# Side-chain replacements in a nanobody designed against an HxlR-type protein

The target was an HTH hxlR-type domain-containing protein from Staphylococcaceae.

Target sequence: MRKTYQQMAEEECGIANALYLIGGKWKMIILYYLLIKDRKFNELERLLEYATPTTLNNNLNELIEDELIYKIVLSEKPVRSVYKIAPKGKMLETVLLNLREFGLTNLNKN

Starting nanobody, numbered sequentially along the chain: QVQLVESGGGLVQPGGSLRLSCAASGFTFSDYLMGWFRQDPGKEREFVAALSWDGDITAYADSVKGRFTISRDNAKNTLYLQMNNPKPEDTAVYYCARVRGNTFTPRAEYYDYWGQGTQVTVSS

Backbone model:
């Protein structure tokens, strides 16, 4: 069985440190959409149509806990919230744009 | 150590204007969401306004919307509250506050550091 990202991060592997924060199916995709603009939960749901609401919420909470995004409550009656990239998350902009370009170039889909 | 120091309070006539400032030190100001609260003696602190680290998102209490403007200057580590057309009910001690962690609401328990306050009195 391979070492977990956390075990590799404790051994000071920089790629593992990054994957501890942004690894998994959804986190980098969420971060990419938030680099473009602030978004409500239901907008992220539509953009990530194959993620369940529970999965999306869990990923958002982890990104908040890791200080990569903010949740901003605009009102409580009715509840209105947006998610916004944090300064630490913004540091990933070049990485995420290059990852996107790699995917577009190397998958060869129209 | 985190410090927030409010200034600019004082006496103002209804329909006038006043600008409050909050000087921040001891932390990276540009990383944090910030807000303003106010308090009458014997009452809990009431949310006034807050804004995001880059200033792009603001929130206001309904009672001040359209009259007060929150802003920040990250180069000067300073938060502002422009109070236009103040009313006697705006009389209070105004506090600058820093949001705890990465979730912001208009509730005071979500703020971890507070200034000493500055008195604003709107004459009746």
């Amino acid at each position: 069985m391979r070492k977990t990202y956390q075990q590799m991060a404790e051994e000071e592997c920089g790629i593992a440190n990054a994957l501890y924060l942004i690894g998994g199916k959804w986190k980098m995709i969420i971060l990419y959409y938030l680099l473009i603009k602030d978004r409500k939960f239901n907008e992220l749901e539509r953009l990530l149509e194959y993620a369940t609401p529970t999965t999306l919420n869990n990923n958002l909470n982890e990104l908040i806990e890791d200080e990569l995004i903010y949740k901003i409550v605009l009102s409580e009656k009715p509840v209105r919230s947006v998610y916004k990239i944090a300064p630490k998350g913004k540091m990933l902009e070049t990485v995420l744009l290059n990852l996107r370009e790699f995917g577009l170039t190397n998958l060869n889909k129209n | 150590q985190v410090q927030l120091v409010e200034s600019g309070g004082g006496l103002v006539q209804p329909g006038g204007s006043l600008r409050l400032s909050c000087a921040a030190s001891g932390f990276t100001f540009s990383d944090y969401l910030m807000g303003w609260f106010r308090q009458d003696p014997g009452k809990e602190r009431e949310f006034v306004a807050a804004l995001s680290w880059d200033g792009d998102i603001t929130a206001y209490a309904d009672s001040v919307k359209g009259r007060f403007t929150i802003s920040r200057d990250n180069a000067k580590n300073t938060l502002y509250l422009q109070m236009n057309n103040p009313k006697p009910e705006d009389t209070a001690v105004y506090y600058c506050a820093r949001v705890r962690g990465n979730t912001f609401t208009p509730r005071a328990e979500y703020y971890d550091y507070w200034g000493q306050g500055t008195q604003v009195t709107v004459s009746s």

All structures and binding outcomes described here were computed, and none was measured.

## 1. L33R

The first replacement, L33R, changed the binder's Leu33, a CDR1 residue that rested against target residues Tyr70 and Ile72. Once it was introduced, the nanobody became a much weaker binder in the prediction, and the starting sequence remained the working design. No reliable complex emerged. A long, charged side chain was probably hard to accommodate against this largely nonpolar patch.

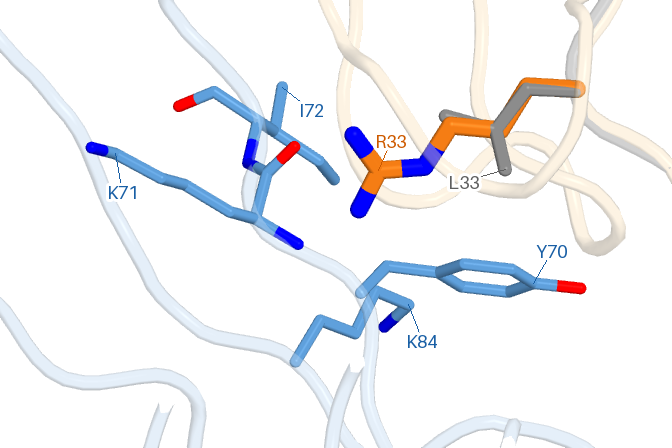
L33R overlaid on the earlier pose, with the old side chain in gray, the new one in orange and target residues Tyr70, Lys71, Ile72 and Lys84 in blue. Each close-up shows one of several predicted models, with close polar atoms joined by dashes; the discussion ignores those that don't recur across predictions.

## 2. S30G

S30G removed the side chain of Ser30 in CDR1, which only grazed the target's Pro87. As far as predicted binding went, the replacement was neutral, and it was not kept. Glycine made the same marginal contact, suggesting that the serine hydroxyl contributed little.

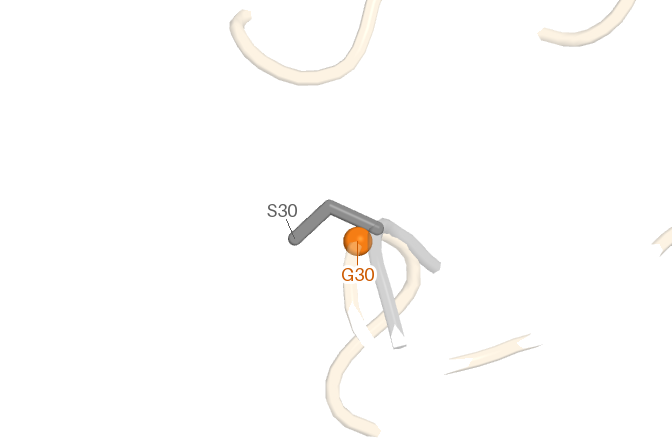
S30G, with no target residue near enough to be drawn.

## 3. N102D and R107G

This variant combined N102D and R107G in CDR3. Asn102 had lain against the target's Glu67 and Tyr70 and shared a backbone hydrogen bond with Lys71, while Arg107 had formed a salt bridge with the target's Glu76. The expected effect on affinity was strongly detrimental, and both replacements were discarded. The binder could not be placed with confidence. A new negative charge near Glu67 and the loss of the salt bridge were both plausible causes, which this variant could not separate.

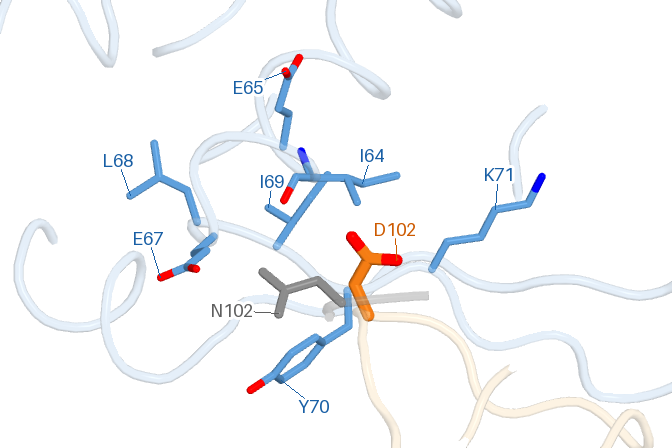
N102D overlaid on the earlier pose, near target residues Ile64, Glu67, Tyr70 and Lys71.

## 4. W53F

W53F reduced the ring system of Trp53 in CDR2, which touched the target's Tyr70, Lys84, Ala86 and Pro87 and hydrogen-bonded to the backbone of Ile85. With phenylalanine in place, the nanobody was predicted to bind more weakly, so tryptophan stayed. The new contacts were uncertain, but phenylalanine offers less surface and lacks the indole NH, and either difference could have mattered.

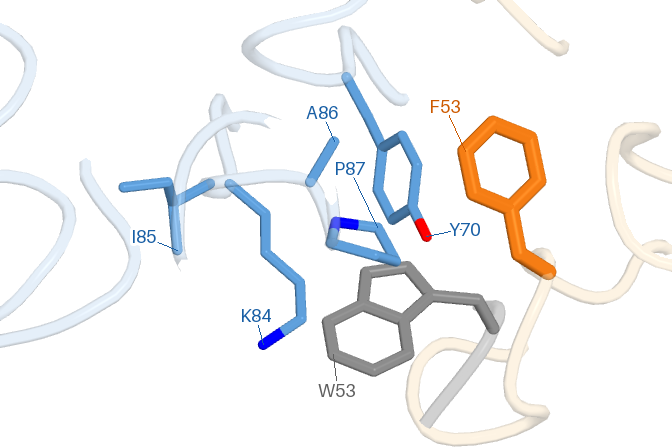
W53F among target residues Tyr70, Lys84, Ile85, Ala86 and Pro87.

## 5. N102V

N102V altered only the binder's Asn102, the neighbour of target residues Glu67, Tyr70 and Lys71. For modelled binding, the replacement was detrimental, and it was set aside. No dependable pose was obtained. Valine has no polar amide and branches close to the main chain, so it may have fitted poorly where the two backbones met.

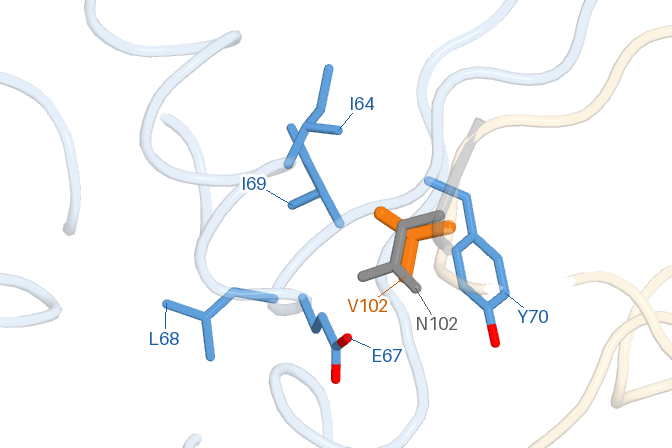
N102V beside target residues Ile64, Glu67, Leu68, Ile69 and Tyr70.

## 6. W53Y

W53Y put tyrosine in place of the binder's Trp53, which bridged the target's Tyr70 and the stretch from Lys84 to Pro87. The computed effect on affinity was unfavorable, and the working design was unchanged. Although the bound geometry remained unresolved, the result suggested that a single ring, even one bearing a hydrogen-bond donor, could not reproduce the fit of the indole.

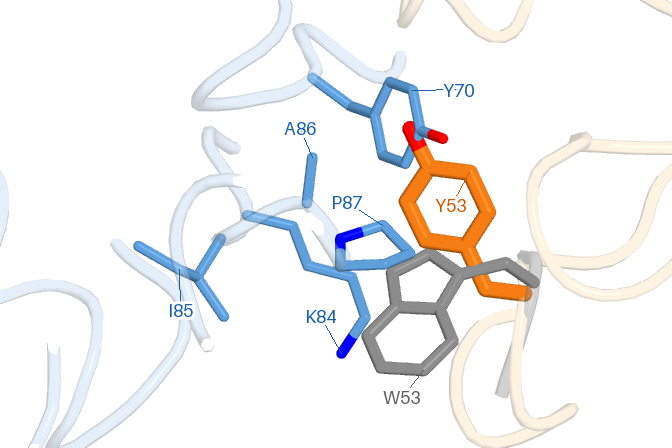
W53Y overlaid on the earlier pose, with target residues Tyr70 and Lys84 to Pro87.

## 7. F104Y and R107Y

F104Y and R107Y placed two tyrosines in CDR3. Phe104 had paired its backbone with the target's Lys71 and Val73 and leaned on Ile72, and Arg107 had been the charge partner of the target's Glu76. Once both were introduced, the nanobody became a weaker binder in the model, and neither was retained. No trustworthy complex was found. Tyrosine cannot maintain the salt bridge, which offered one explanation, although the added hydroxyl at position 104 might also have played a part.

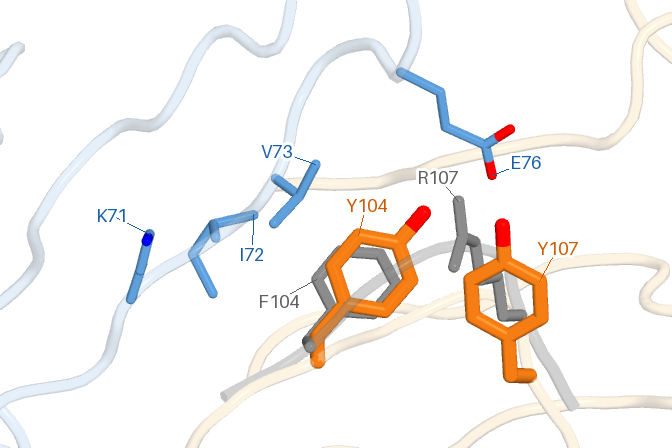
F104Y and R107Y with target residues Lys71, Ile72, Val73 and Glu76.

## 8. D54Y

D54Y replaced Asp54 in CDR2, which formed a salt bridge with the target's Lys84. In terms of predicted binding, the change was detrimental, and aspartate was kept. The variant's position on the target was uncertain. Losing the negative charge beside the lysine was a likely cost, perhaps compounded by the bulk of the ring.

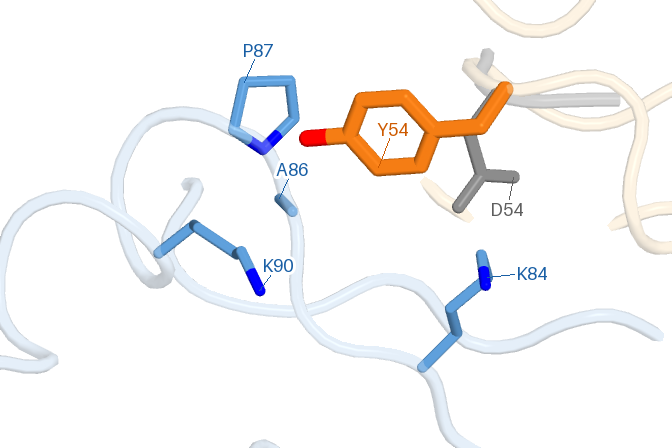
D54Y overlaid on the earlier pose, near target residues Lys84, Ala86, Pro87 and Lys90.

## 9. P106L

P106L changed Pro106 in CDR3, which sat against the target's Glu76. No appreciable effect on affinity was expected, and proline remained. Leucine touched the target's Ser75 as well as Glu76, while the binder's Asn102 exchanged its contact with Glu67 for one with Ile64. The rigid proline ring therefore appeared dispensable, although the extra contact brought no evident gain.

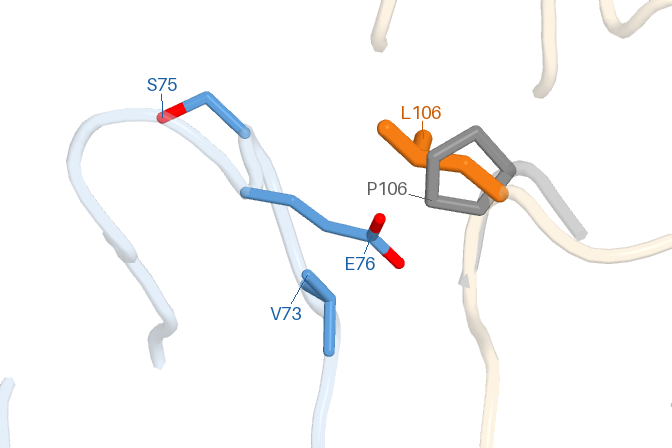
P106L beside target residues Val73, Ser75 and Glu76.

## 10. D31M and W53I

D31M and W53I were made together. The binder's Asp31 had hydrogen-bonded through its backbone to the target's Tyr70, and Trp53 had contacted both that tyrosine and the segment from Lys84 to Pro87. With the pair introduced, computed binding weakened, and the variant was dropped. It gave no reliable pose. Loss of the indole would fit the other results at position 53, but a contribution from methionine could not be excluded.

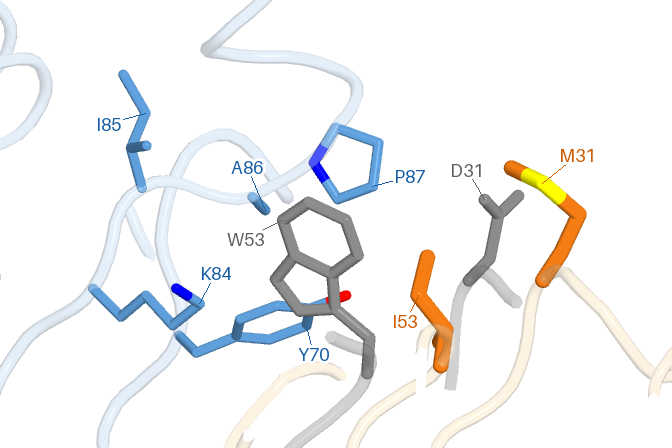
D31M and W53I with target residues Tyr70 and Lys84 to Pro87.

## 11. S30L

S30L enlarged the binder's Ser30, which lay just within reach of the target's Pro87. As far as modelled binding was concerned, the replacement was neutral, and it was not adopted. Leucine still only brushed the proline. Together with the glycine result, this suggested a tolerant position at the rim of the interface.

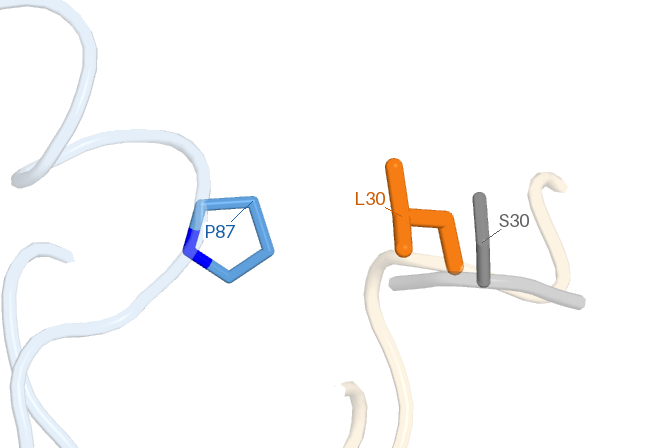
S30L near the target's Pro87.

## 12. D54N and T58G

In CDR2, D54N neutralized the aspartate paired with the target's Lys84, and T58G removed a threonine side chain at a position that scarcely reached the target's Leu74. The predicted effect on affinity was detrimental, and neither replacement was carried forward. New contacts could not be assigned with confidence. Because asparagine is close to aspartate in size, the result was consistent with a need for the charge, though glycine might also have loosened the backbone.

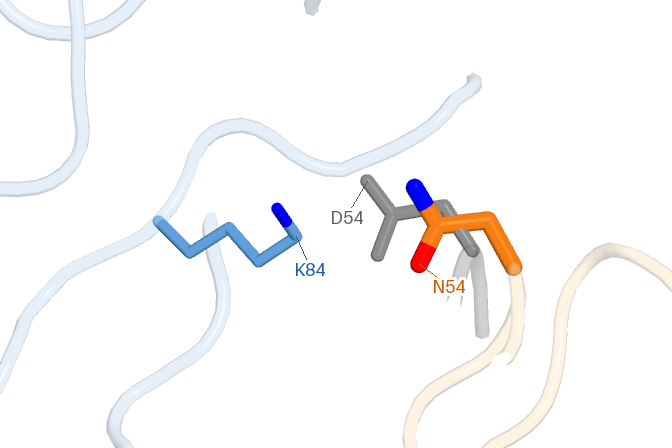
D54N beside the target's Lys84.

## 13. I57T and T58A

I57T and T58A changed adjacent CDR2 residues. Ile57 had rested against the target's Asp38, Ile72 and Lys84, whereas Thr58 had made only glancing contact with Leu74. Once both were introduced, the nanobody became a tighter binder in the prediction, and this variant became the working design.

Thr57 still packed against Ile72 and Lys84 and added hydrogen bonds to Asp38 and Lys84, while Ala58 remained peripheral. Elsewhere, the binder's Trp53 and Ala59 gained contacts with the target's Lys90 and Leu74, respectively. The binder's Asp56 lost its salt bridge to Lys84, and framework Lys65 came near the target's like-charged Arg80. A hydroxyl plausibly suited the two charged neighbours of position 57 better than a hydrocarbon did, but neither replacement was tested alone.

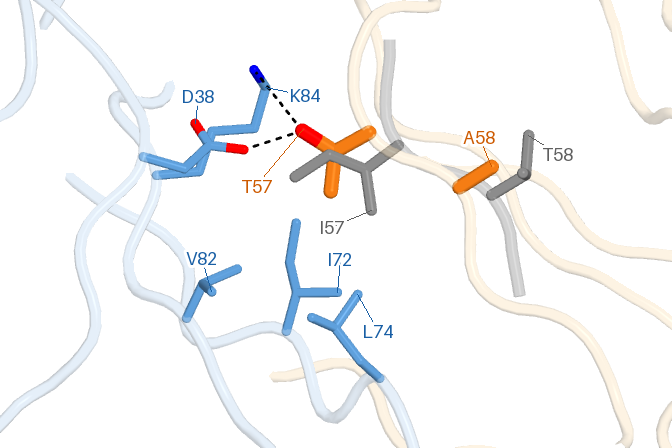
I57T and T58A with target residues Asp38, Ile72, Leu74, Val82 and Lys84.

## 14. L33A

L33A shortened the binder's Leu33, which lay on the target's Tyr70 and Ile72. For computed binding, the replacement was beneficial, and it joined the working design. Ala33 no longer reached Ile72 but stayed against Tyr70 and hydrogen-bonded to it through its backbone. In CDR3, Asn102 switched a hydrogen bond from the target's backbone at Ile64 to that at Ile69, and Phe104 lost a packing contact with Val73. The smaller side chain may have let CDR1 settle closer to Tyr70, in keeping with the poor result for arginine.

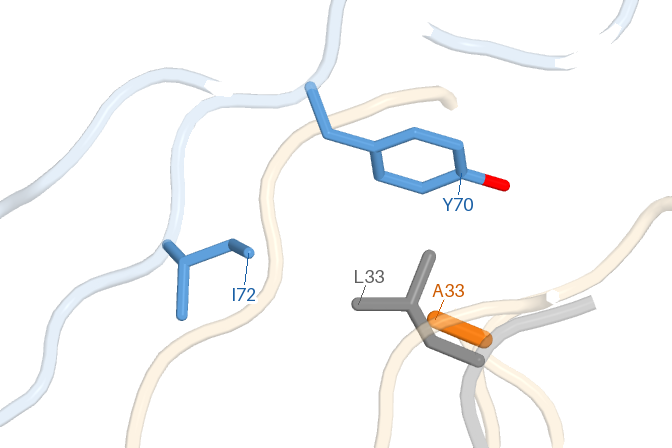
L33A beside target residues Tyr70 and Ile72.

## 15. F104W and P106Q

F104W and P106Q were combined in CDR3. Phe104 had touched the target's Ile72 and paired with the backbone of Lys71 and Val73, while Pro106 now contacted both Val73 and Glu76. Essentially no effect on affinity was predicted, and the working design stood.

Trp104 preserved both backbone hydrogen bonds and reached Tyr70 as well as Ile72, and Gln106 hydrogen-bonded to the target's backbone at Leu74. The binder's Ala33, however, lost both its hydrogen bond and its packing with Tyr70, so gains and losses may have cancelled.

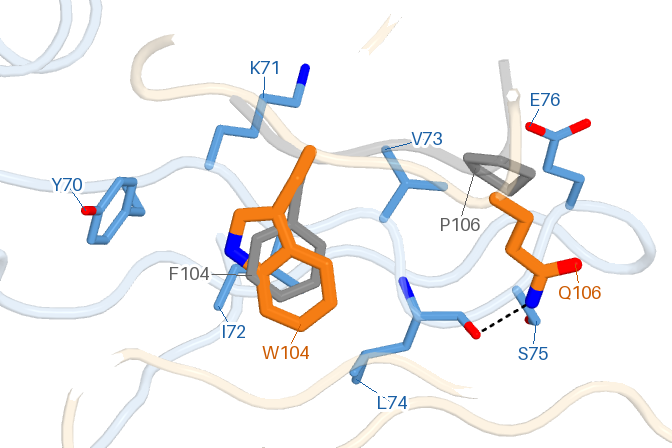
F104W and P106Q along target residues Tyr70 to Glu76.

## 16. F104V and T105R

F104V and T105R changed the binder's Phe104, which ran alongside target residues Lys71 to Val73, and Thr105, which rested on Val73. With these in place, the nanobody was expected to bind far more weakly, and both were rejected. No convincing complex was obtained. A branched valine might have disturbed the backbone pairing, or a long, charged arginine might have been ill suited to Val73.

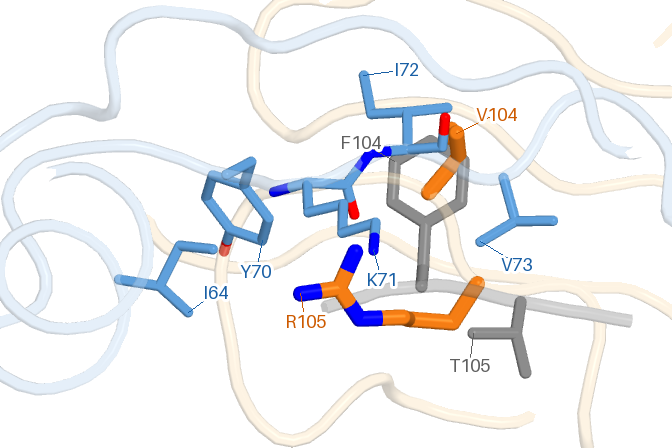
F104V and T105R overlaid on the earlier pose, with target residues Ile64 and Tyr70 to Val73.

## 17. F104A

F104A removed the ring of the binder's Phe104, a residue that touched the target's Ile72 between backbone hydrogen bonds to Lys71 and Val73. As far as predicted binding went, the replacement was highly beneficial, and it entered the working design. Ala104 kept both hydrogen bonds and gave up the Ile72 contact, while the binder's Asp54 gained packing against the target's Lys84. These contacts did not explain so large a gain. Alanine may have eased the backbone pairing, although the tolerated tryptophan variant argued against a simple size rule.

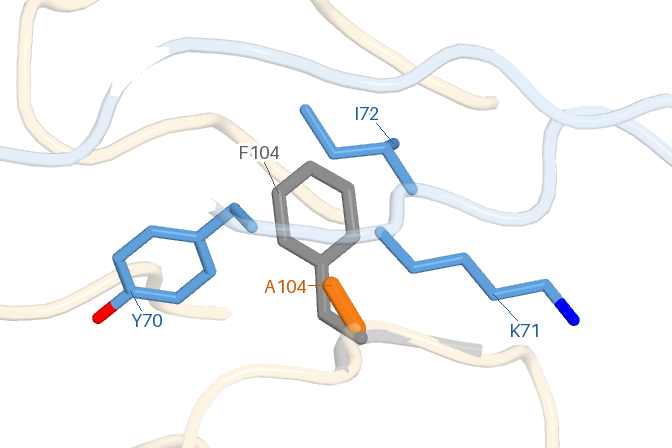
F104A beside target residues Tyr70, Lys71 and Ile72.

## 18. R107Y

R107Y, this time alone, replaced the CDR3 arginine that formed a salt bridge with the target's Glu76. The modelled effect on affinity was strongly detrimental, and arginine was retained. The variant could not be positioned reliably. With no accompanying change, the loss was attributable to position 107, most likely because neutral tyrosine could not complement the glutamate's charge.

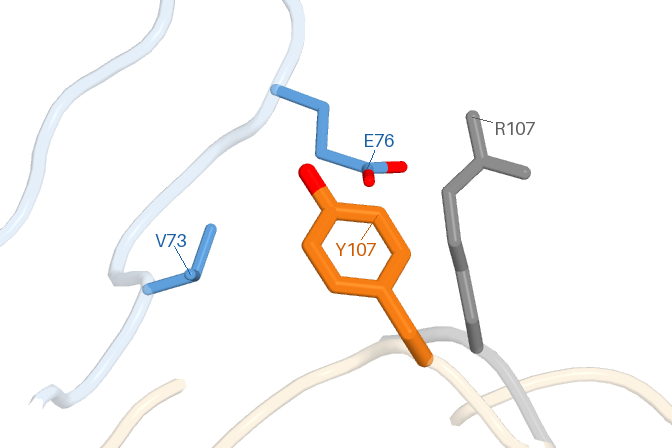
R107Y overlaid on the earlier pose, near target residues Val73 and Glu76.

## The resulting design and the target's preferences

The best design carried L33A, I57T, T58A and F104A. It was predicted to bind far better than the starting nanobody, and its interface was modelled with confidence.

Final sequence: QVQLVESGGGLVQPGGSLRLSCAASGFTFSDYAMGWFRQDPGKEREFVAALSWDGDTAAYADSVKGRFTISRDNAKNTLYLQMNNPKPEDTAVYYCARVRGNTATPRAEYYDYWGQGTQVTVSS

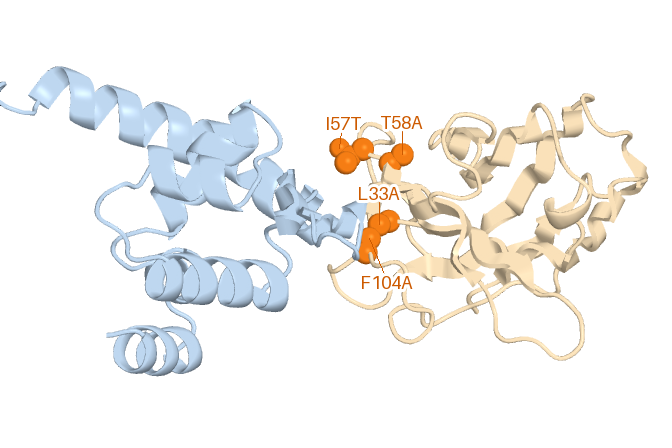
The whole final complex, with the target in pale blue, the binder in pale orange and the side chains that differ from the start as orange spheres.

The predictions favored a binder whose CDR3 backbone paired with the target strand at Lys71 and Val73. Alanine served best at binder position 104, and asparagine was preferred at 102, where it also hydrogen-bonded to the target's backbone at Ile69. Thr105 lay on Val73, and Arg107 supplied a positive charge opposite Glu76. In CDR1, the backbones of Asp31 and Ala33 engaged the target's Tyr70, with a small side chain favored at 33.

In CDR2, the predictions favored tryptophan at 53, packed against Tyr70, Ala86 and Pro87 and hydrogen-bonded to the Ile85 backbone, and aspartate at 54 opposite Lys84. A small polar threonine at 57, bonded to Asp38 and Lys84, was favored in combination with alanine at 58. Binder positions 30 and 106 tolerated the replacements tried without benefiting from them.

The predictions argued against arginine at 33, smaller aromatic rings at 53, valine at 102, and tyrosine in place of either charged residue at 54 or 107. N102D with R107G, and F104V with T105R, were strongly disfavored as pairs. Added bulk never improved predicted binding, and every gain came with smaller side chains that preserved or added hydrogen bonds across the interface.